# Reading a Minibinder Interface, Mutation by Mutation

A tyrosine on one of the target's helices marks this binding site, with glutamates nearby and a hydrophobic patch further along. The target is a Nostocales protein containing an archaeal/bacterial peptidase C-terminal domain, and the binder has 87 residues. All structures and binding effects here are computed, so experiments might show otherwise.

Target sequence: MLNKTQKTKLFGVLAAISATCFLTPTPVRADNSQYIYEVGEQLAKAAIASGLGGYTLTHEPSIDLLTHGRSDYITVNLRAGTSYGIVGVCDRDCRDLDIALYDSRGNLIASDLQNDDIPTISINPTRSGTYRVRVDMASCNTSACYYGIGVFGQ

Starting binder: MKISREEAVKEIMSLLREAFPDRKLSEKDLEIMANYLIDEMGLEEISKEDIKKFYEFFMEVVDKYDGKLSPEYAFVIALIAYLISKQ

This is the structural model for those sequences.
Amino acid sequence: MLNKTQKTKLFGVLAAISATCFLTPTPVRADNSQYIYEVGEQLAKAAIASGLGGYTLTHEPSIDLLTHGRSDYITVNLRAGTSYGIVGVCDRDCRDLDIALYDSRGNLIASDLQNDDIPTISINPTRSGTYRVRVDMASCNTSACYYGIGVFGQ
Amino acid sequence: MKISREEAVKEIMSLLREAFPDRKLSEKDLEIMANYLIDEMGLEEISKEDIKKFYEFFMEVVDKYDGKLSPEYAFVIALIAYLISKQ
């Protein structure tokens, strides 16, 4: 006198295969504070790795969001008689960042377009004045990445 | 004199609060900054002198920009200056 436990058989009825739209994970960027700390740390490390240890951070870092495949321009005033290193970094989703420097007359002075570990420009300006740094977000795994530009002088 | 991580966090938070007296930085924000500094310093042991050296760089940034920067941005600039100076 034993009650049988109800057995459930799984019957595989082929239902119409629903197209499941996987939401591609587009990471929501952290608030301003999060990416500012990340980029700031990378600027210091990149400057040290580029031989700029002991230099002075002479300009406010430029930290901003840049769309994959797009460019930004950053105006910097440089002084003749100071030796500068200009360093570019970007966040963890960035794969390639390129930088170039233009003088006050619009001439291309220098670029680091090679696939080096760290984009860096060295310049000893002969003229004080306005220069422009072009920043190219050459490869970003998300739609946009944060970049940082540091200017170090001695 | 070495101090515990907990003491270092509190010391840094106190200094950051003093640097921005007209800003109401949350305790959470201050704690995040303090922990970030300690982690980036990479020291096995922390001293009040290490904290003082960072604060000197931080106040130079605040003075230079006459309060135009957000606390977060001023902190990052001071952190960069501090880390570069150790080379």

Each candidate adds mutations to the incumbent, the best binder so far, and is compared with it. Mutations are always in the binder.

## 1. Lys64Arg/Glu72Arg

Lys64 grazes target Leu57 and Thr58, while Glu72 rests on target Tyr37. Which is predicted to bind more tightly, this candidate or the starting design?

Result: The starting design. Arg72 adds target Ser33, but Arg64 finds no steady partner. Binder Tyr73 and Ile84 lose hydrogen bonds to the target backbone, which may explain the decline.

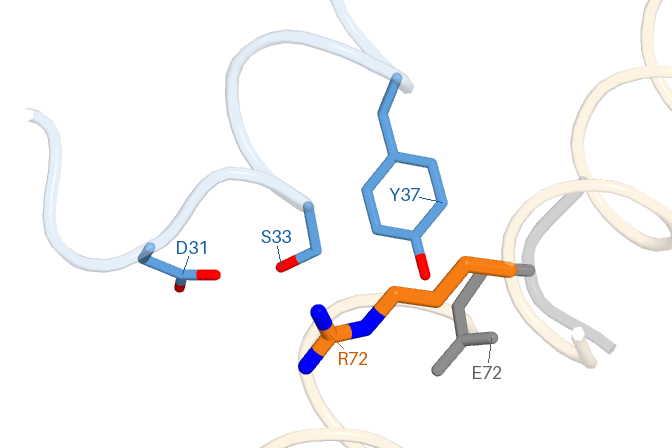
Glu72Arg near target Ser33 and Tyr37, with the old side chain gray, the new one orange and target residues blue. These views use one predicted model apiece and draw its polar contacts as dashes; a bond that most other predictions lack is treated as absent in the text.

## 2. Ile32Leu/Tyr36Phe/Ile84Phe

Ile32 and Tyr36 touch target Tyr37. Ile84 lies against target Ala44, Ile48, Phe152 and the Gly53–Tyr55 loop, hydrogen-bonding to its backbone. Would these mutations be a predicted gain or loss?

Result: A large gain, making this the incumbent. The pose shifts: Leu32 adds target Gln34, Phe36 adds Glu38 and Glu41, and Phe84 reaches Ala47 while giving up the hydrogen bond. Binder Gln87 now bonds to the loop. Better nonpolar packing is a plausible cause, though the mutations share the credit.

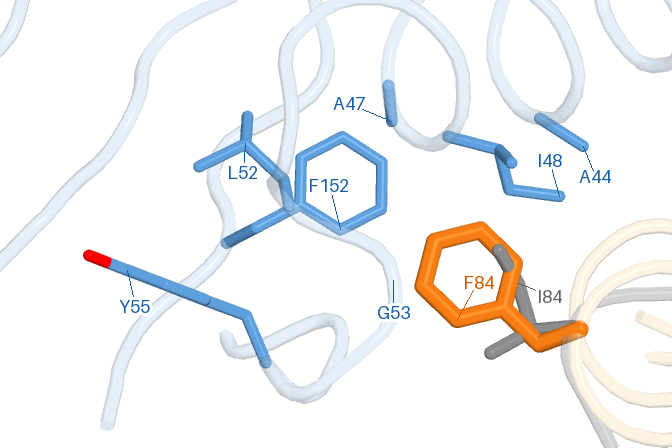
Ile84Phe among target Ala44, Ala47, Ile48 and Phe152.

## 3. Val9Ile/Phe36Tyr

Val9 has no steady target contact, whereas Phe36 meets target Tyr37, Glu38 and Glu41. Is this pair expected to enhance or reduce affinity?

Result: It is expected to reduce it. Ile9 stays off the interface, and Tyr36 loses target Glu41 as the pose moves. The restored hydroxyl may fit poorly, although an internal effect of Ile9 is possible.

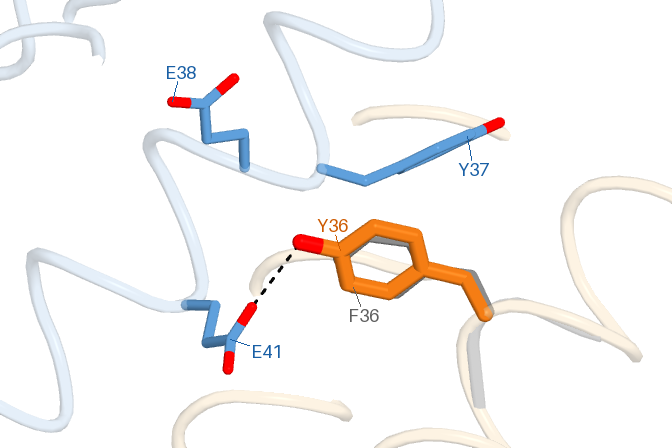
Phe36Tyr beside target Tyr37, Glu38 and Glu41.

## 4. Lys28Leu/Phe36Leu/Glu72Arg

Lys28 has no lasting partner on the target, while Phe36 and Glu72 both touch target Tyr37. Does this candidate improve, impair or maintain predicted binding?

Result: It likely impairs it. Leu28 stays unengaged, and in a shifted pose Leu36 keeps only target Tyr37. Arg72 hydrogen-bonds to target Ser33, and binder Asp29 to Tyr37, but these apparently cannot offset the lost packing.

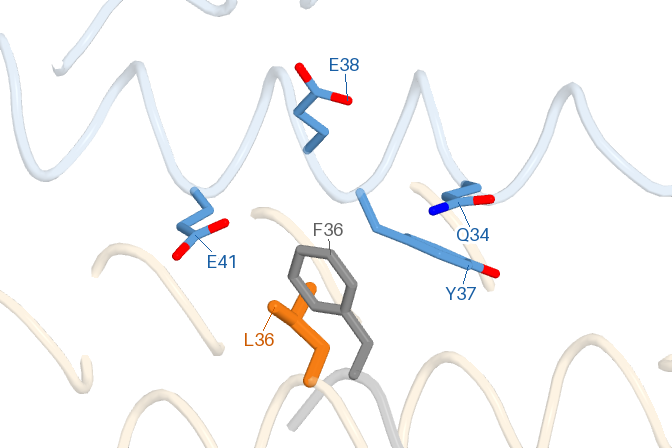
Phe36Leu near target Gln34, Tyr37, Glu38 and Glu41.

## 5. Lys28Gln/Leu32His/Leu83Tyr

Lys28 is off the interface, Leu32 touches target Gln34 and Tyr37, and Leu83 covers target Glu41 and Ala44. Is the predicted effect positive, negative or null?

Result: Strongly negative. Gln28 finds no partner, His32 loses target Tyr37, and Tyr83 extends to target Lys45. The pose moves and binder Gln87 releases target Gly53, so the bulkier tyrosine may be displacing the binder's tip.

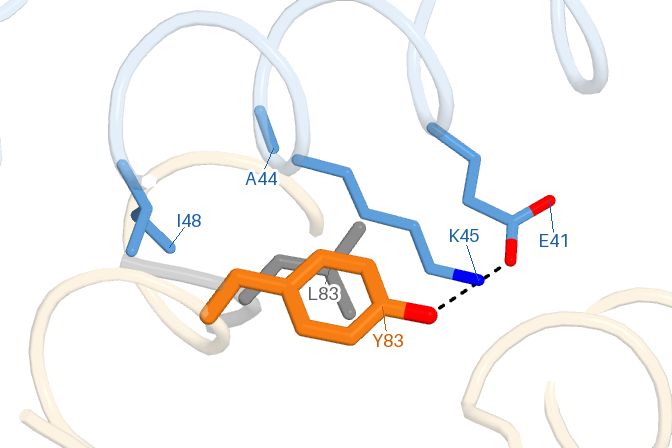
Leu83Tyr beside target Glu41, Ala44 and Lys45.

## 6. Phe36Tyr/Phe75Leu

Both phenylalanines lean on target Tyr37, and Phe36 also reaches Glu38 and Glu41. Which should bind more tightly in the model, candidate or incumbent?

Result: The incumbent, by far. The candidate cannot be placed reliably. It fares worse than candidate 3, which also carries Tyr36, hinting that the ring at binder position 75 matters too.

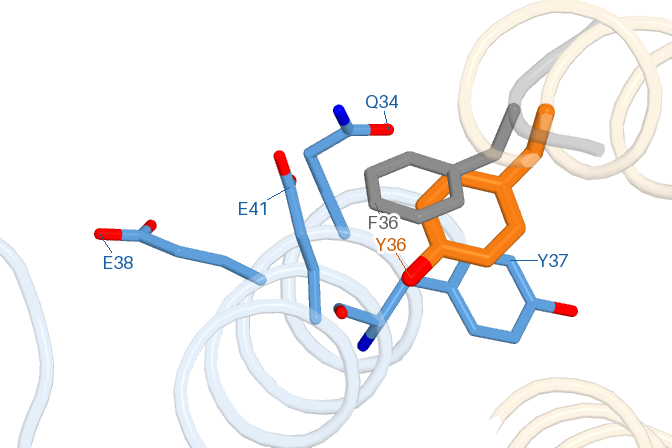
Phe36Tyr near target Tyr37, Glu38 and Glu41.

## 7. Glu72Phe/Ile77Val/Leu83Lys

Glu72 touches target Tyr37, Ile77 sits on target Leu57 and Pro61, and Leu83 meets target Glu41 and Ala44. Would the computed change be a gain or a loss?

Result: A large loss, with no dependable binding geometry. Shortening residue 77 and charging residue 83 could both weaken hydrophobic packing, but no contacts are available to confirm this.

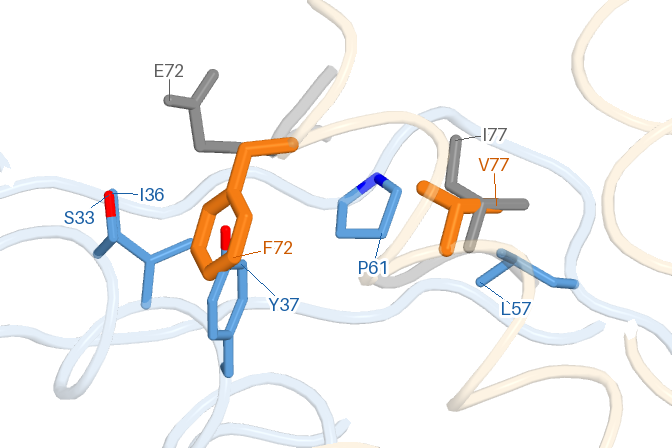
Glu72Phe and Ile77Val overlaid on the incumbent's pose, near target Tyr37, Leu57 and Pro61.

## 8. Asp22Arg/Tyr73Asn

Asp22 lies in a loop without steady target contact. Tyr73 rests on target Glu60 and hydrogen-bonds to the Ile63 backbone. Is affinity expected to rise or fall?

Result: Neither, and the incumbent stays. Arg22 remains unengaged, while Asn73 hydrogen-bonds to target Glu60 in a shifted pose. One polar contact seems to replace another, making the ring dispensable.

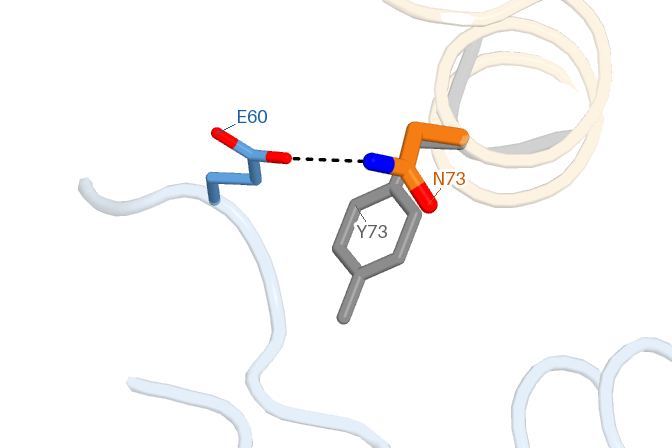
Tyr73Asn beside target Glu60.

## 9. Asp22Leu/Lys28Val/Leu32Thr

Of the original residues, only Leu32 steadily contacts the target, at Gln34 and Tyr37. Is predicted binding improved, impaired or maintained?

Result: Likely maintained, so nothing is carried forward. Leu22 makes no steady contact, but Val28 packs against target Arg29 and Thr32 hydrogen-bonds to it. These interactions may compensate for the leucine's lost packing.

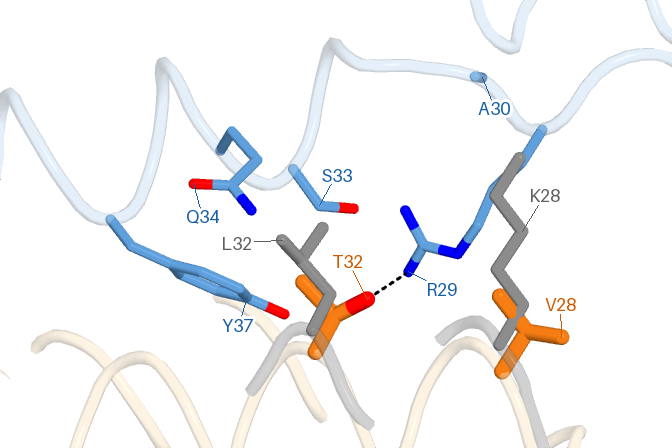
Leu32Thr and Lys28Val near target Arg29, Gln34 and Tyr37.

## 10. Leu32Glu/Tyr73Leu/Phe75Tyr

Leu32 and Phe75 touch target Tyr37, while Tyr73 engages target Glu60 and the Ile63 backbone. Would you rate the modelled effect positive, negative or null?

Result: Negative, most likely. Tyr75 keeps its contact, but Glu32 only brushes target Ala30 and Gln34. Leu73 packs against target Glu60 and Pro61, yet its side chain cannot hydrogen-bond. Either loss could contribute.

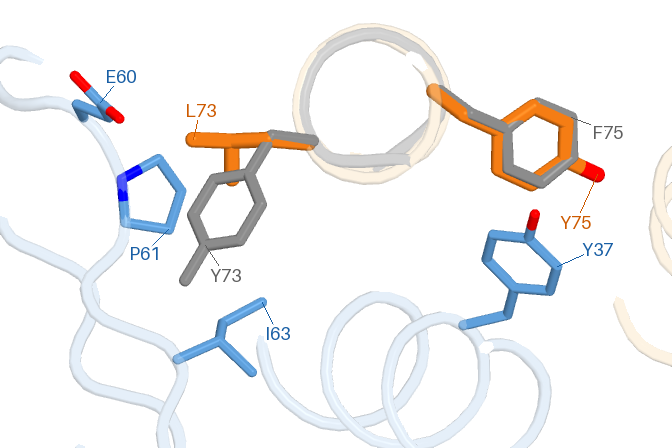
Tyr73Leu and Phe75Tyr with target Tyr37, Glu60, Pro61 and Ile63.

## 11. Ile80Phe/Leu83Arg

Ile80 and Leu83 both lie against target Ala44, and Leu83 also touches Glu41. Is the candidate or the incumbent the tighter predicted binder?

Result: The incumbent, by a wide margin. No trustworthy pose emerges. A ring may crowd the close approach to the target helix, and arginine may suit its small nonpolar alanine poorly.

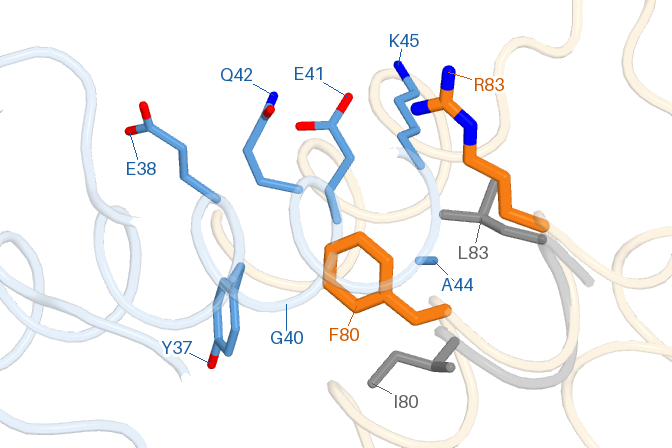
Ile80Phe and Leu83Arg overlaid on the incumbent's pose, near target Gly40, Glu41 and Ala44.

## 12. Leu32Phe/Phe84Tyr

Leu32 meets target Gln34 and Tyr37. Phe84 nestles among target Ala44, Ala47, Ile48, Gly53 and Phe152. Is a gain or a loss predicted?

Result: A large loss. The pose shifts, but both new residues keep the same partners, so the contacts do not explain it. One possibility is the cost of placing a hydroxyl in a hydrophobic pocket.

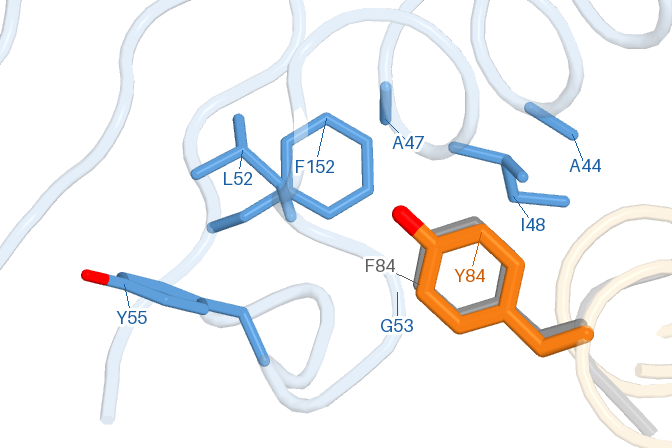
Phe84Tyr among target Ala44, Ala47, Ile48 and Phe152.

## 13. Glu40Arg/Tyr73Arg

Glu40 forms a salt bridge with target Lys45 but sits close to the like-charged target Glu41. Tyr73 contacts target Glu60 and the Ile63 backbone. Should this pair enhance or reduce computed affinity?

Result: It is expected to enhance it, and this becomes the incumbent. Arg40 forms a salt bridge with target Glu41. Arg73 keeps the backbone hydrogen bond and packs on target Ile63, while binder Ile80 gains target Leu43. Turning repulsion into attraction probably helps, though neither mutation is tested alone.

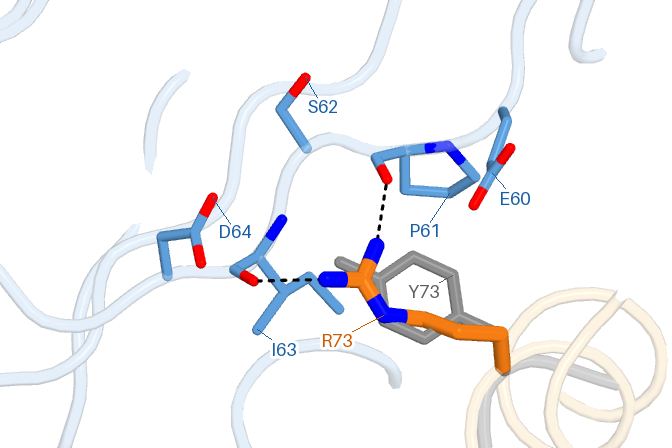
Tyr73Arg beside target Glu60, Pro61 and Ile63.

## 14. Phe36Met/Arg73Phe/Ile80Leu

Phe36 spans target Gln34, Tyr37, Glu38 and Glu41. Arg73 holds target Ile63, and Ile80 touches target Leu43 and Ala44. Does predicted binding improve, worsen or hold?

Result: It likely worsens sharply, and the complex is too uncertain to interpret. Losing a broad ring, removing a hydrogen-bond donor and reshaping a packed side chain could each contribute.

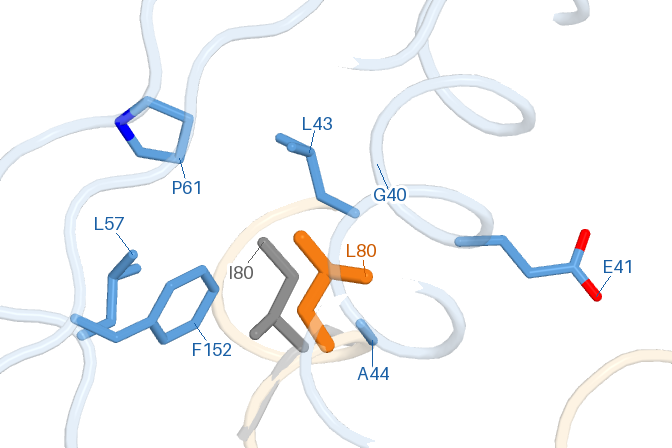
Ile80Leu overlaid on the incumbent's pose, near target Gly40, Leu43 and Ala44.

## 15. Asp29Glu/Glu72Lys

Asp29 has no steady target partner, and Glu72 rests on target Tyr37. Is the expected effect on affinity positive, negative or null?

Result: Null, most likely, so the incumbent remains. Glu29 hydrogen-bonds to target Ser33 and Tyr37, and Lys72 to Ser33. However, binder Arg73 releases target Ile63 and binder Leu69 leaves target Glu60, perhaps cancelling the benefit.

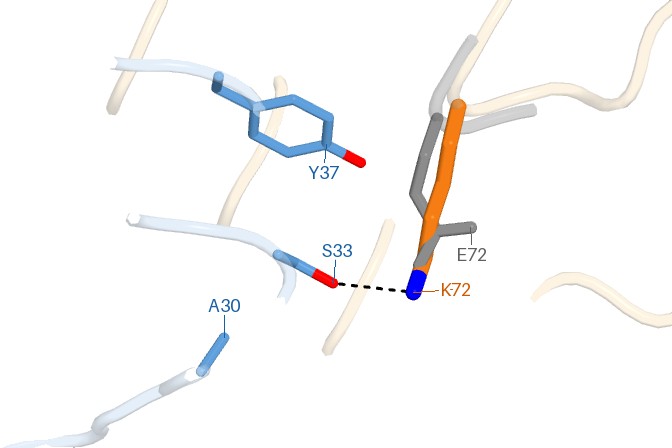
Glu72Lys near target Ala30, Ser33 and Tyr37.

## 16. Arg40Lys/Tyr65Thr/Phe84Tyr

Arg40 pairs with target Glu41, Tyr65 rests on target Glu60, and Phe84 occupies the pocket by target Ile48 and Phe152. Which is modelled to bind more tightly, candidate or incumbent?

Result: The incumbent, by far. Lys40 preserves the salt bridge, but Thr65 loses contact. Tyr84 hydrogen-bonds to the target Leu52 backbone and leaves Ala44, while binder residues 69, 73 and 77 lose packing. Tyr84 again accompanies a large decline, suggesting that its hydroxyl suits this pocket poorly.

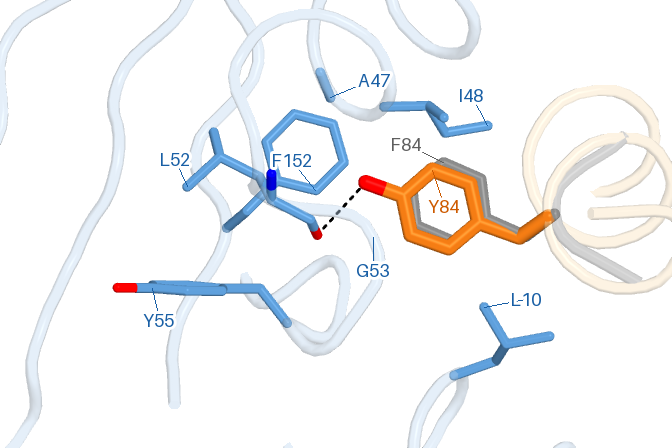
Phe84Tyr near target Ala47, Ile48, Leu52 and Phe152.

## What the target wants

The best design is candidate 13, carrying Ile32Leu/Tyr36Phe/Glu40Arg/Tyr73Arg/Ile84Phe. It is predicted to bind far better than the start, with a confidently modelled interface.

Final binder: MKISREEAVKEIMSLLREAFPDRKLSEKDLELMANFLIDRMGLEEISKEDIKKFYEFFMEVVDKYDGKLSPERAFVIALIAYLFSKQ

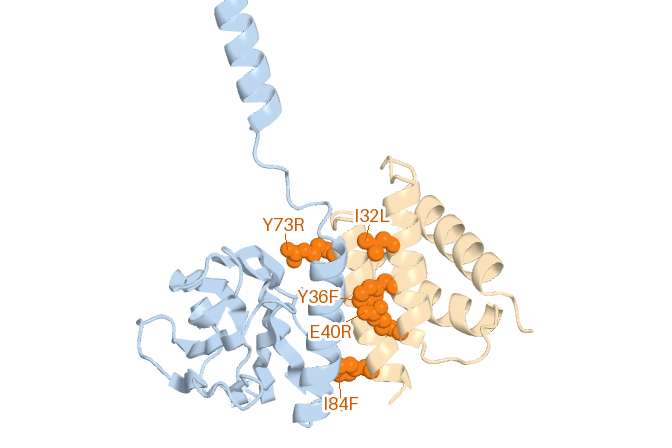
The final complex, with the target pale blue, the binder pale orange and mutated side chains as orange spheres.

The predictions favor nonpolar packing around target Tyr37, supplied by binder Leu32, Met33, Phe36, Phe75 and Val76. Every candidate replacing Phe36 fares worse, whereas threonine at 32 is tolerated alongside Val28. Further along, they favor aliphatic residues at binder positions 77, 80 and 83, and phenylalanine at 84 for the pocket around target Ala47, Ile48 and Phe152.

Among polar contacts, they favor a positive charge at binder position 40, facing target Glu41, and a side chain at 73 that can hydrogen-bond near target Glu60 and Ile63.

They argue against tyrosine at binder positions 36 and 84, and against aromatic or positively charged replacements at 83. Extra hydrogen bonds near target Ser33 bring no net predicted gain. Because every candidate combines mutations, each preference for a single position remains an inference.